# Substitutions in a nanobody designed against FliT

The target is the flagellar protein FliT from Gammaproteobacteria.

Target sequence: MPSDLQRLDSILADTEKLIQLAQEGEWDTVVKLEKARDTDIQHLFETPPDIEAVVLAEAIQLVLDKNKILTQFLLSQRDSLRMEMSQAGHAHKAINAYLTTVNS

Starting nanobody, numbered sequentially along the chain: EVKLVESGGGLVQPGGSLRLSCAASGFTSSIFMMGWYRQTPGKQRDLVADIIIGDLTDYGDSVKGRFTISRDNTKNTVYLQMNSLKPEDTAVYYCAALARSRSVTFYWGQGTQVTVSS

A model of the two together, with the target as the first chain:
Amino acid sequence: MPSDLQRLDSILADTEKLIQLAQEGEWDTVVKLEKARDTDIQHLFETPPDIEAVVLAEAIQLVLDKNKILTQFLLSQRDSLRMEMSQAGHAHKAINAYLTTVNS
Amino acid sequence: EVKLVESGGGLVQPGGSLRLSCAASGFTSSIFMMGWYRQTPGKQRDLVADIIIGDLTDYGDSVKGRFTISRDNTKNTVYLQMNSLKPEDTAVYYCAALARSRSVTFYWGQGTQVTVSS
Repeated sequence: MPSDLQRLDSILADTEKLIQLAQEGEWDTVVKLEKARDTDIQHLFETPPDIEAVVLAEAIQLVLDKNKILTQFLLSQRDSLRMEMSQAGHAHKAINAYLTTVNS
Repeated sequence: EVKLVESGGGLVQPGGSLRLSCAASGFTSSIFMMGWYRQTPGKQRDLVADIIIGDLTDYGDSVKGRFTISRDNTKNTVYLQMNSLKPEDTAVYYCAALARSRSVTFYWGQGTQVTVSS
């Protein structure tokens, strides 16, 4: 069974991967990975983790900071796409060109 | 092929409630955004509410606190719970979705009429 430290390391790696996948437009994978990471976080905290308090606190802060970055990116994408949706049915062509430019 | 099918519209008295449903089918990938827009004759479609991946929601100002959007990922269905309805809420309500297959594509439902009148 993975140690609590190994579980934390996996959570940190998944957190970084979520940002990368979102930037690449891999929304299916973002949804799946986010759910898996949340399950792992819940398992890690079912009982107090066997991890030094300073290490745990630093890791928690890093996850929170990265989650904020991910959230702000998704909200920015929504705002851009929503504006185009409200204006016309031709918006998907313009938005696709924009996303290709932003994500490259 | 992605299709959006709205249901739940109808006639209701002021102060009443309705729950709109939008069932999505034909998805080959995750939907980034689903939501509801409404339109009265001669006006553009206005945002009512949307929900994106990560269950992040937003609402138009005139419906905040009265309407709630939610999603059932097991059924690919989005709901709009509409409480404390006012005559000003009378409109055709359209479900909208943004999804990726090869490219990002917008999808619209056929619309469902909501009428708030005594």

Every structure here is predicted, and every verdict on binding is computed from those modelled interfaces rather than measured.

## 1. V104S

What happens when V104S replaces a valine in the binder's CDR3 with a smaller, polar serine?

The mutant comes out about level with the starting design in the prediction. Val104 rests against the target's Trp27, whereas Ser104 only grazes the target's Leu81 and Glu84. The pose shifts, and binder Leu98 also leaves Trp27. Neither lost contact appears essential. The starting design remains the reference.

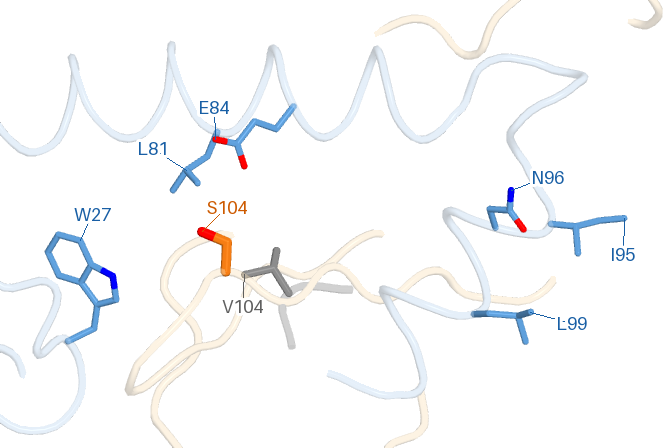
V104S near target Trp27, Leu81 and Glu84, with the old side chain gray, the new one orange and target residues blue. Throughout, dashed lines are the polar contacts of just the one model drawn; a bond that most other predictions lack is treated as absent in the text.

## 2. R100T

How does the binder fare with R100T, which trades a long, positive CDR3 side chain for a short hydroxyl-bearing one?

It comes out ahead in the prediction and becomes the reference. Like the arginine, Thr100 lies against the target's Trp27, but it also hydrogen-bonds to neighboring Asp28. The binder settles differently: its Ser30 and Phe32 reach target Val31, and its Ile53 reaches target Glu34, while its Asp58 and Leu98 lose packing against target Arg78 and Trp27, respectively. A hydroxyl is a good partner for a carboxylate, so the new bond plausibly contributes, along with the altered pose.

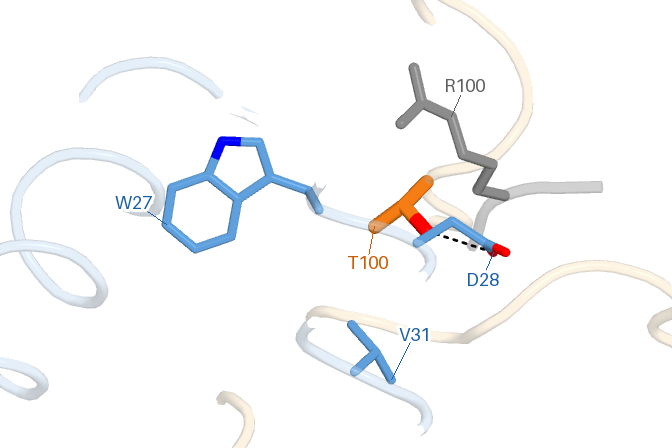
R100T beside target Trp27, Asp28 and Val31, with the old binder laid onto the new pose.

## 3. S30Y/F32Q

Where does S30Y/F32Q, adding one aromatic ring to CDR1 and removing another, leave the design?

The prediction puts it far behind the reference. In the reference, binder Ser30 hydrogen-bonds to target Asp28, and binder Phe32 nestles among the target's Trp27, Val31, Leu74, Gln77, Arg78 and Leu81. The mutant cannot be placed reliably, so its contacts are unknown. Tyrosine may crowd the first site and glutamine may fill the second poorly, but their effects cannot be separated. Neither is kept.

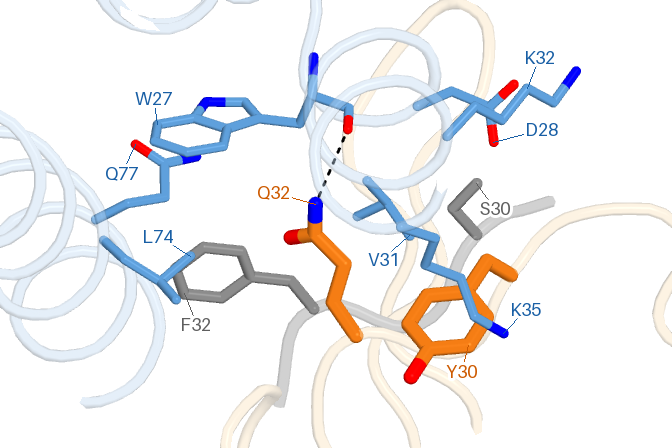
S30Y/F32Q with target residues including Trp27, Asp28, Val31 and Leu74.

## 4. I53V/F106A

What comes of shrinking two hydrophobic side chains, in CDR2 and CDR3, with I53V/F106A?

This mutant comes out ahead in the prediction, and both substitutions carry forward. Val53 keeps the isoleucine's contacts with target Val31, Glu34 and Leu74, giving up Val30. Ala106 still touches target Met85 but no longer Glu84. Elsewhere, binder Asp58 gains a salt bridge to target Arg78 and binder Thr100 settles against target Asp28, while the binder's Phe32 and Val104 lose some packing. Smaller side chains may let the surfaces seat better, though neither substitution can be credited alone.

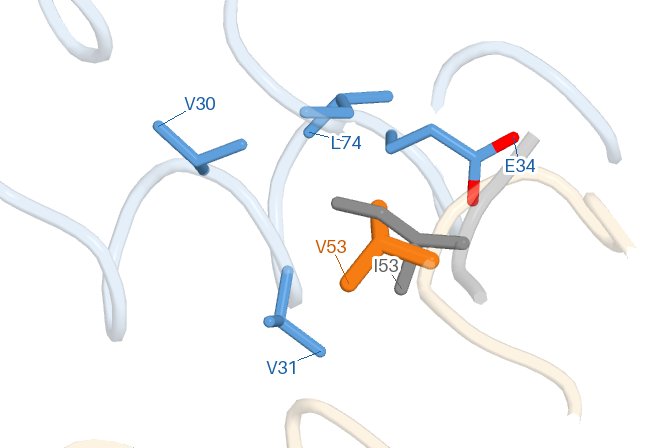
I53V among target Val30, Val31, Glu34 and Leu74.

## 5. F32R/L56I

F32R/L56I puts a positive charge in CDR1 and moves a side-chain branch in CDR2; how does it compare?

It falls far behind in the prediction and is dropped. The reference's Phe32 sits among target Trp27, Leu74, Gln77, Arg78 and Leu81, and its Leu56 meets target Thr71 and Leu74. No trustworthy pose emerges for the mutant. Arginine seems ill suited to a largely hydrophobic patch that already holds a positive residue, but this pair alone cannot establish the cause.

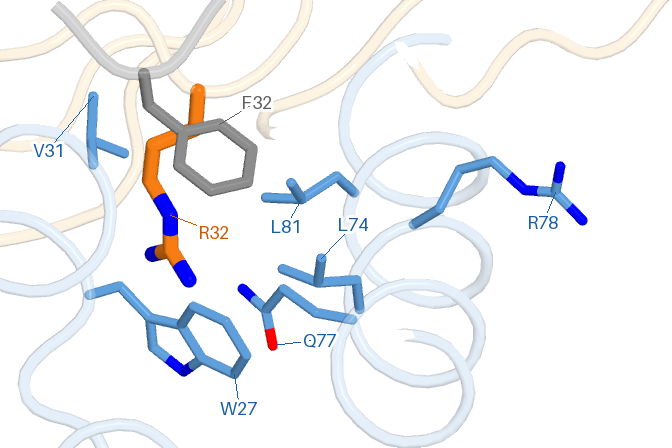
F32R with target Trp27, Val31, Leu74, Gln77, Arg78 and Leu81.

## 6. S30T

What is the effect of S30T, which adds a methyl group to a CDR1 serine?

The mutant comes out far behind in the prediction, so serine stays. Ser30 touches target Val31 and hydrogen-bonds to target Asp28 through both backbone and side chain. Thr30 keeps a bond to Asp28 and reaches target Lys32, but the backbone bond disappears. Binder Thr100 also loses its packing against target Trp27 and its bond to Asp28. The methyl probably disturbs this close arrangement, and new contacts farther away, such as binder Gln44 with target His90, do not compensate.

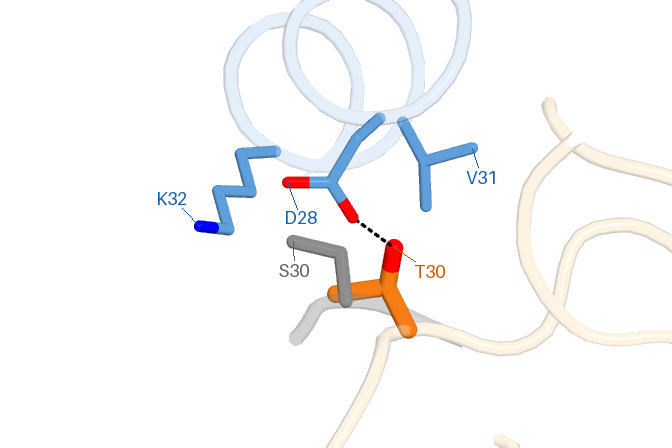
S30T beside target Asp28, Val31 and Lys32.

## 7. V104T

How does V104T, exchanging a methyl for a hydroxyl in CDR3, turn out?

In the prediction it lands behind the reference and is not kept. Val104 has no consistent target partner in the current reference, while Thr104 lies against the target's Glu84. The contacts do not explain the setback, especially since serine, also polar, made little difference here in the starting design.

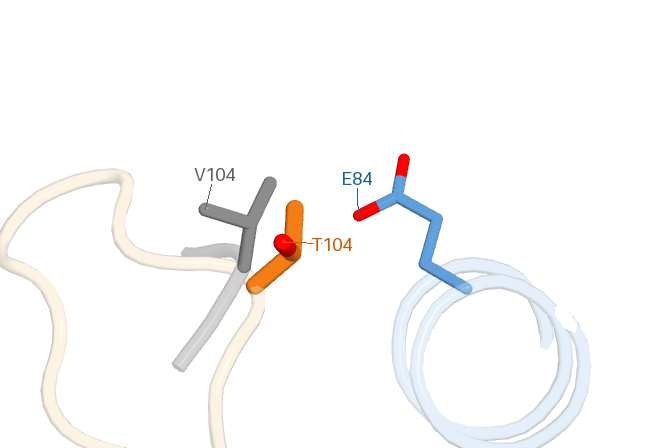
V104T next to target Glu84.

## 8. L98N

What follows when L98N turns a CDR3 leucine into a polar asparagine?

The design comes out ahead in the prediction, and Asn98 joins the reference. Leu98 touches the target's Leu81 and Met85; Asn98 retains only Leu81 and forms no new hydrogen bond to the target. The amide might suit the loop's shape or its exposure to water, but the contacts themselves offer no clear reason for the gain.

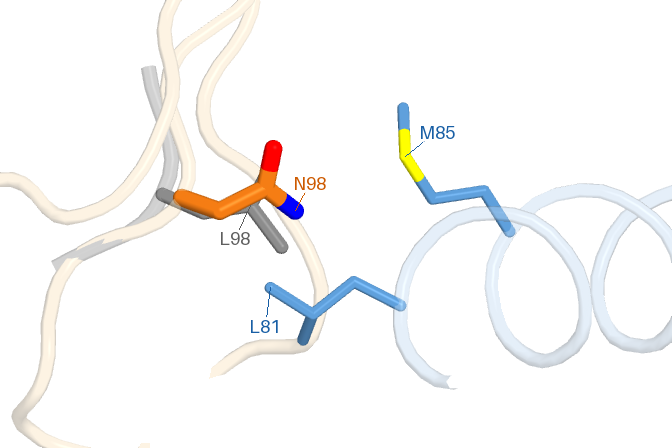
L98N with target Leu81 and Met85.

## 9. I31E

Where does I31E, placing an acidic side chain in CDR1, stand against the reference?

It stands far behind in the prediction and is discarded. Both isoleucine and glutamate merely brush the target's Val31. The difference appears next door, where binder Ser30 loses its hydrogen bonds to target Asp28 and its contact with Val31. Binder Ile31 may therefore help position the loop, despite contributing little direct contact.

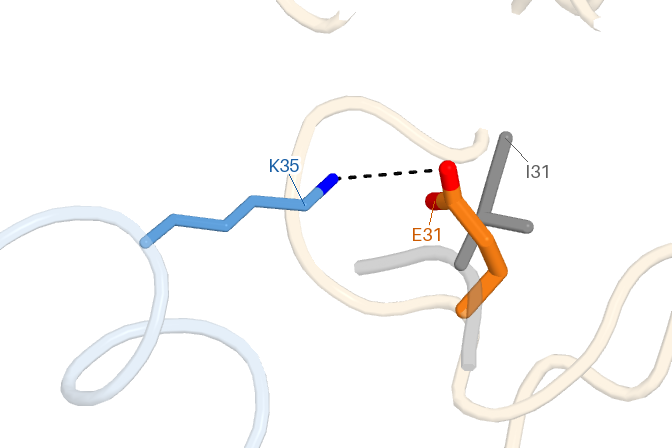
I31E shown with target Lys35.

## 10. L56I

What does the CDR2 substitution L56I do on its own?

Mutant and reference come out roughly even in the prediction, and leucine stays. Leu56 contacts target Thr71 and Leu74, whereas Ile56 contacts only Thr71, so reaching Leu74 from here seems dispensable. This also points to F32R as the likelier problem in mutant 5, although the reference has since acquired L98N.

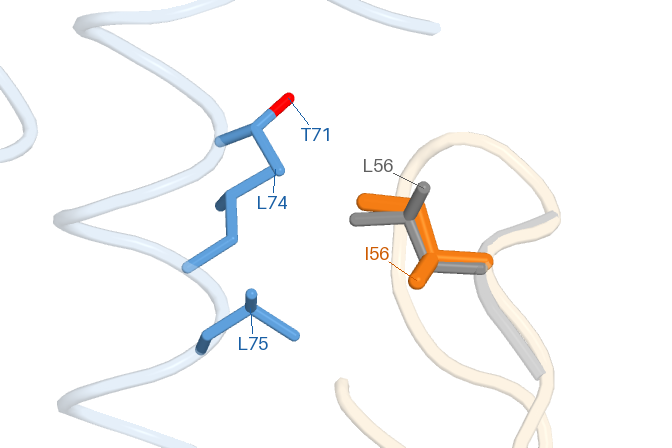
L56I alongside target Thr71, Leu74 and Leu75.

## 11. I31N/I52L

How does the design respond when I31N/I52L replaces isoleucines in CDR1 and CDR2?

It comes out far behind in the prediction, leaving the reference unchanged. Leu52 meets the same target residues as Ile52, Leu74 and Arg78, while Asn31 loses even the faint touch on target Val31. The pose moves, and binder Ser30 lets go of target Asp28 and Val31, with binder Ser29 bonding to Asp28 instead. The resemblance to I31E suggests that position 31 supports Ser30, though I52L may share the blame.

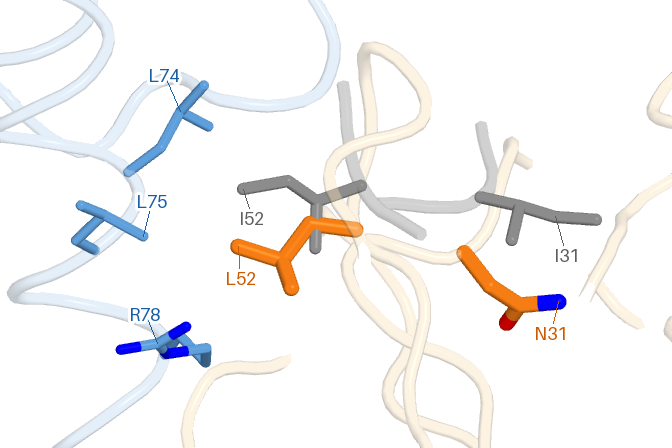
I31N/I52L with target Leu74, Leu75 and Arg78.

## 12. S30N/I31W

What results from enlarging adjacent CDR1 residues with S30N/I31W?

The pair finishes far behind in the prediction and is set aside. Asn30 still touches target Val31 but lacks serine's hydrogen bonds to target Asp28. Trp31, like isoleucine, only skims Val31. Farther off, the salt bridge from binder Arg102 to target Glu84 disappears, as does some packing by binder Met33 and Thr105. Losing the Asp28 bonds is a plausible cause, and either substitution could bring that about.

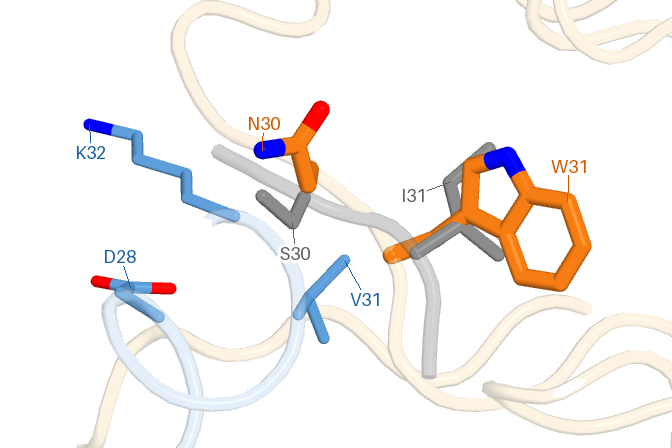
S30N/I31W near target Asp28, Val31 and Lys32.

## 13. V53W/R102S

V53W/R102S adds a large ring to CDR2 and removes a charge from CDR3; how does it fare?

The mutant comes out far behind in the prediction, and neither substitution is retained. Trp53 adds target Val30 to valine's partners, but binder Ser30 loses its bonds to target Asp28, and binder Leu56 leaves target Thr71. Ser102 has no stable contact, whereas Arg102 lies against target Leu81 and pairs with Glu84. Crowding by tryptophan, the missing salt bridge, or both could be responsible.

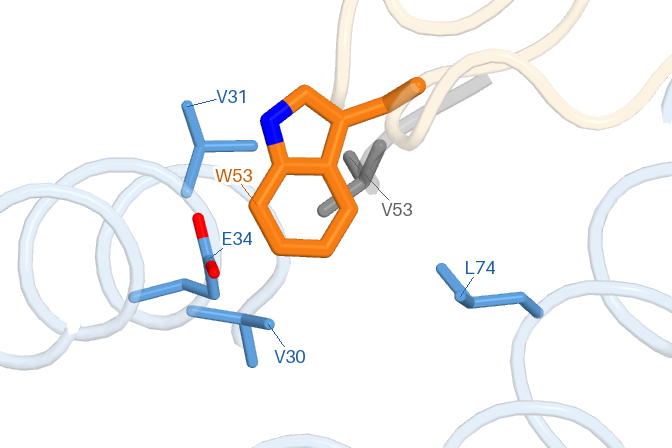
V53W among target Val30, Val31, Glu34 and Leu74.

## 14. T100R

What happens when T100R puts arginine at this CDR3 position in the current reference?

The prediction places it far behind, so threonine remains. Thr100 fits against target Trp27 and Asp28 and hydrogen-bonds to the latter; Arg100 makes only glancing contact with target Gly25 and Trp27. Binder Arg102 also loses its salt bridge to target Glu84. Together with mutant 2, this suggests that a short, well-placed hydroxyl serves Asp28 better than a long side chain of opposite charge.

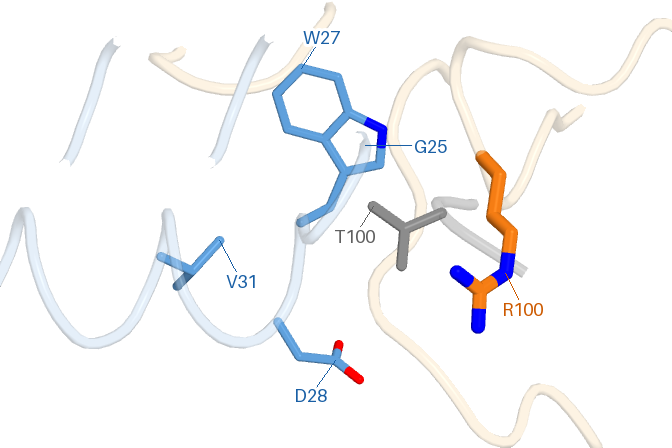
T100R beside target Gly25, Trp27, Asp28 and Val31.

## 15. G54V/D58L

How does G54V/D58L, which makes CDR2 more hydrophobic, compare with the reference?

It comes out far behind in the prediction and goes no further. Val54 presses against target Glu34 and Leu74, where glycine hardly reaches Glu34. Leu58 touches target Arg78 but cannot reproduce aspartate's salt bridges to Arg78 and Arg82, and binder Asp50 switches from Arg82 to Arg78. The lost charge pairing is a likely cost, although replacing glycine could also strain the loop.

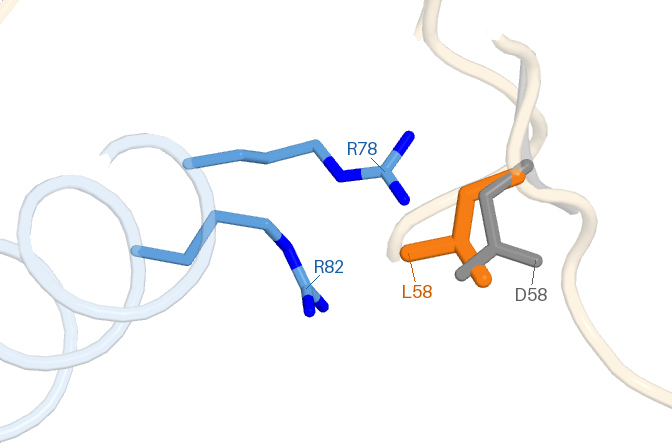
D58L facing target Arg78 and Arg82.

## 16. I52W/V53I

Where does the design land when I52W/V53I enlarges neighboring CDR2 side chains?

It lands far behind in the prediction, and the reference holds. Binder Ile52 normally contacts target Leu74 and Arg78, and binder Val53 contacts target Val31, Glu34 and Leu74. The mutant's placement is too uncertain to read. Since earlier designs accommodate Ile53, the bulk of Trp52 is the stronger suspect, though it is not tested alone.

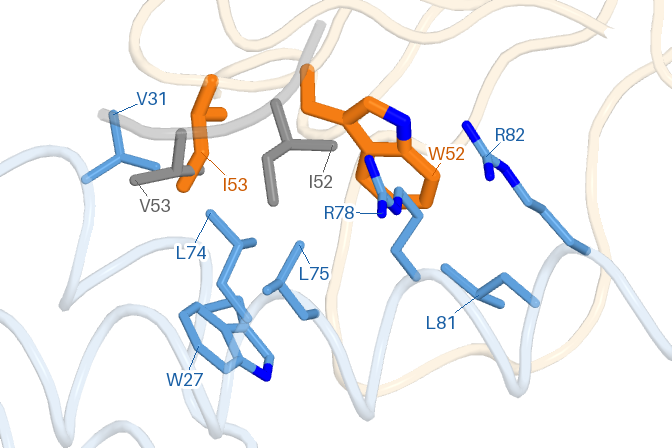
I52W/V53I with target residues including Val31, Leu74, Arg78 and Arg82.

## 17. V53H

What does V53H achieve by bringing a polar ring into CDR2?

This mutant comes out behind in the prediction, so valine is kept. His53 preserves contact with target Val31 and Glu34 and adds a hydrogen bond to Glu34, but loses Leu74. Binder Phe32 also parts from target Arg78, and binder Leu56 from target Thr71. Compact hydrophobic packing seems to be worth more here than the added bond.

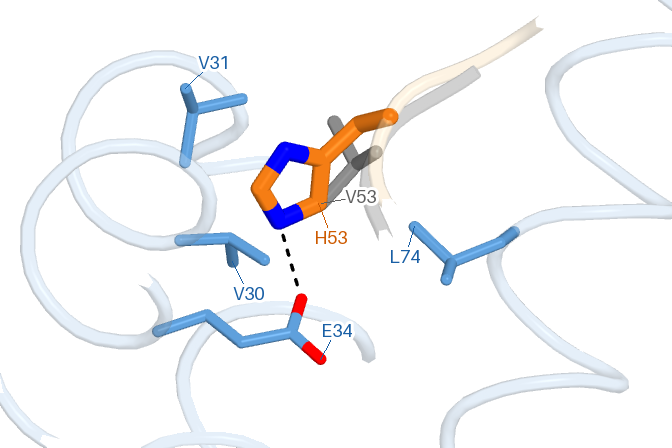
V53H near target Val30, Val31, Glu34 and Leu74.

## 18. S30K/T100V

How does S30K/T100V, with lysine in CDR1 and valine in CDR3, turn out?

It ends up far behind in the prediction and is not adopted. Binder Ser30 and Thr100 both hydrogen-bond to target Asp28 in the reference, and the mutant yields no dependable pose. Valine lacks threonine's hydroxyl, and lysine may be too long to stand in for serine, but their separate effects are unknown.

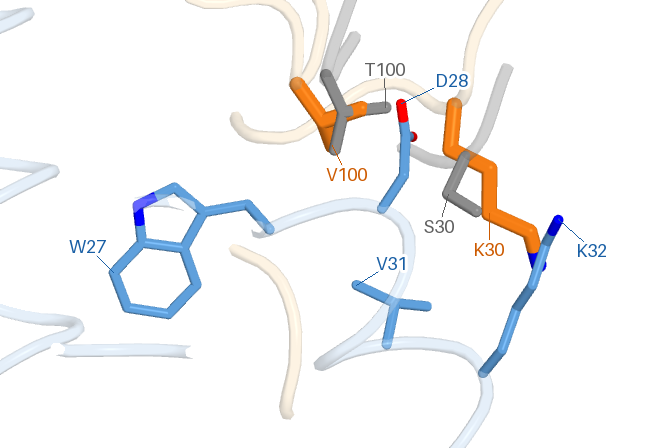
S30K/T100V with target Trp27, Asp28, Val31 and Lys32.

## What the predictions favor against FliT

The best design overall is mutant 8, carrying I53V/L98N/R100T/F106A. It comes out far ahead of the start in the prediction, with a confidently modelled interface.

Final sequence: EVKLVESGGGLVQPGGSLRLSCAASGFTSSIFMMGWYRQTPGKQRDLVADIIVGDLTDYGDSVKGRFTISRDNTKNTVYLQMNSLKPEDTAVYYCAANATSRSVTAYWGQGTQVTVSS

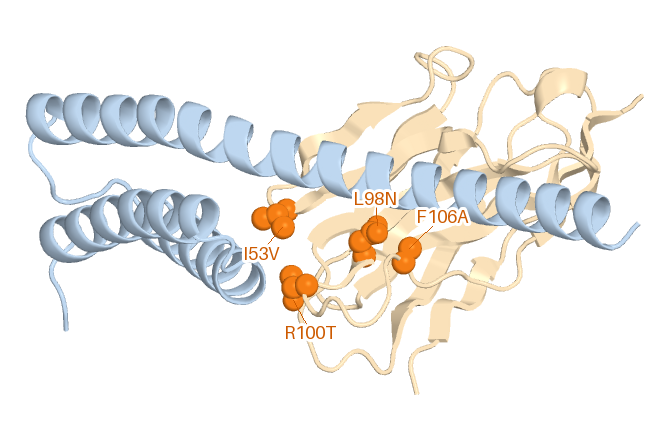
The whole final complex, with the target pale blue, the binder pale orange and the substituted side chains as orange spheres.

On this helical surface, the predictions favor short hydrogen-bonding partners for the target's Asp28: serine at binder position 30 and threonine at 100. They also favor keeping binder Ile31, apparently as support for Ser30.

Across the target's Trp27, Val31, Leu74 and Leu81, they favor the binder's aromatic Phe32 and aliphatic Ile52 and Val53, with leucine or isoleucine at 56. Complementary charges border this patch: binder Asp50 and Asp58 face target Arg78 and Arg82, and binder Arg102 pairs with target Glu84. The binder's Asn98 touches target Leu81, while its Tyr37, Thr105, Ala106 and Trp108 gather around target Met85. Several of these preferences rest only on paired substitutions or modelled contacts.

The predictions argue against enlarging binder residue 30, even by a methyl, and against arginine at 100 or rings at 53. Less directly, they disfavor polar replacements for Phe32, bulk at 52 and removal of the salt bridges. In these models, added contacts do not make up for disturbing the hydrogen bonds to the target's Asp28.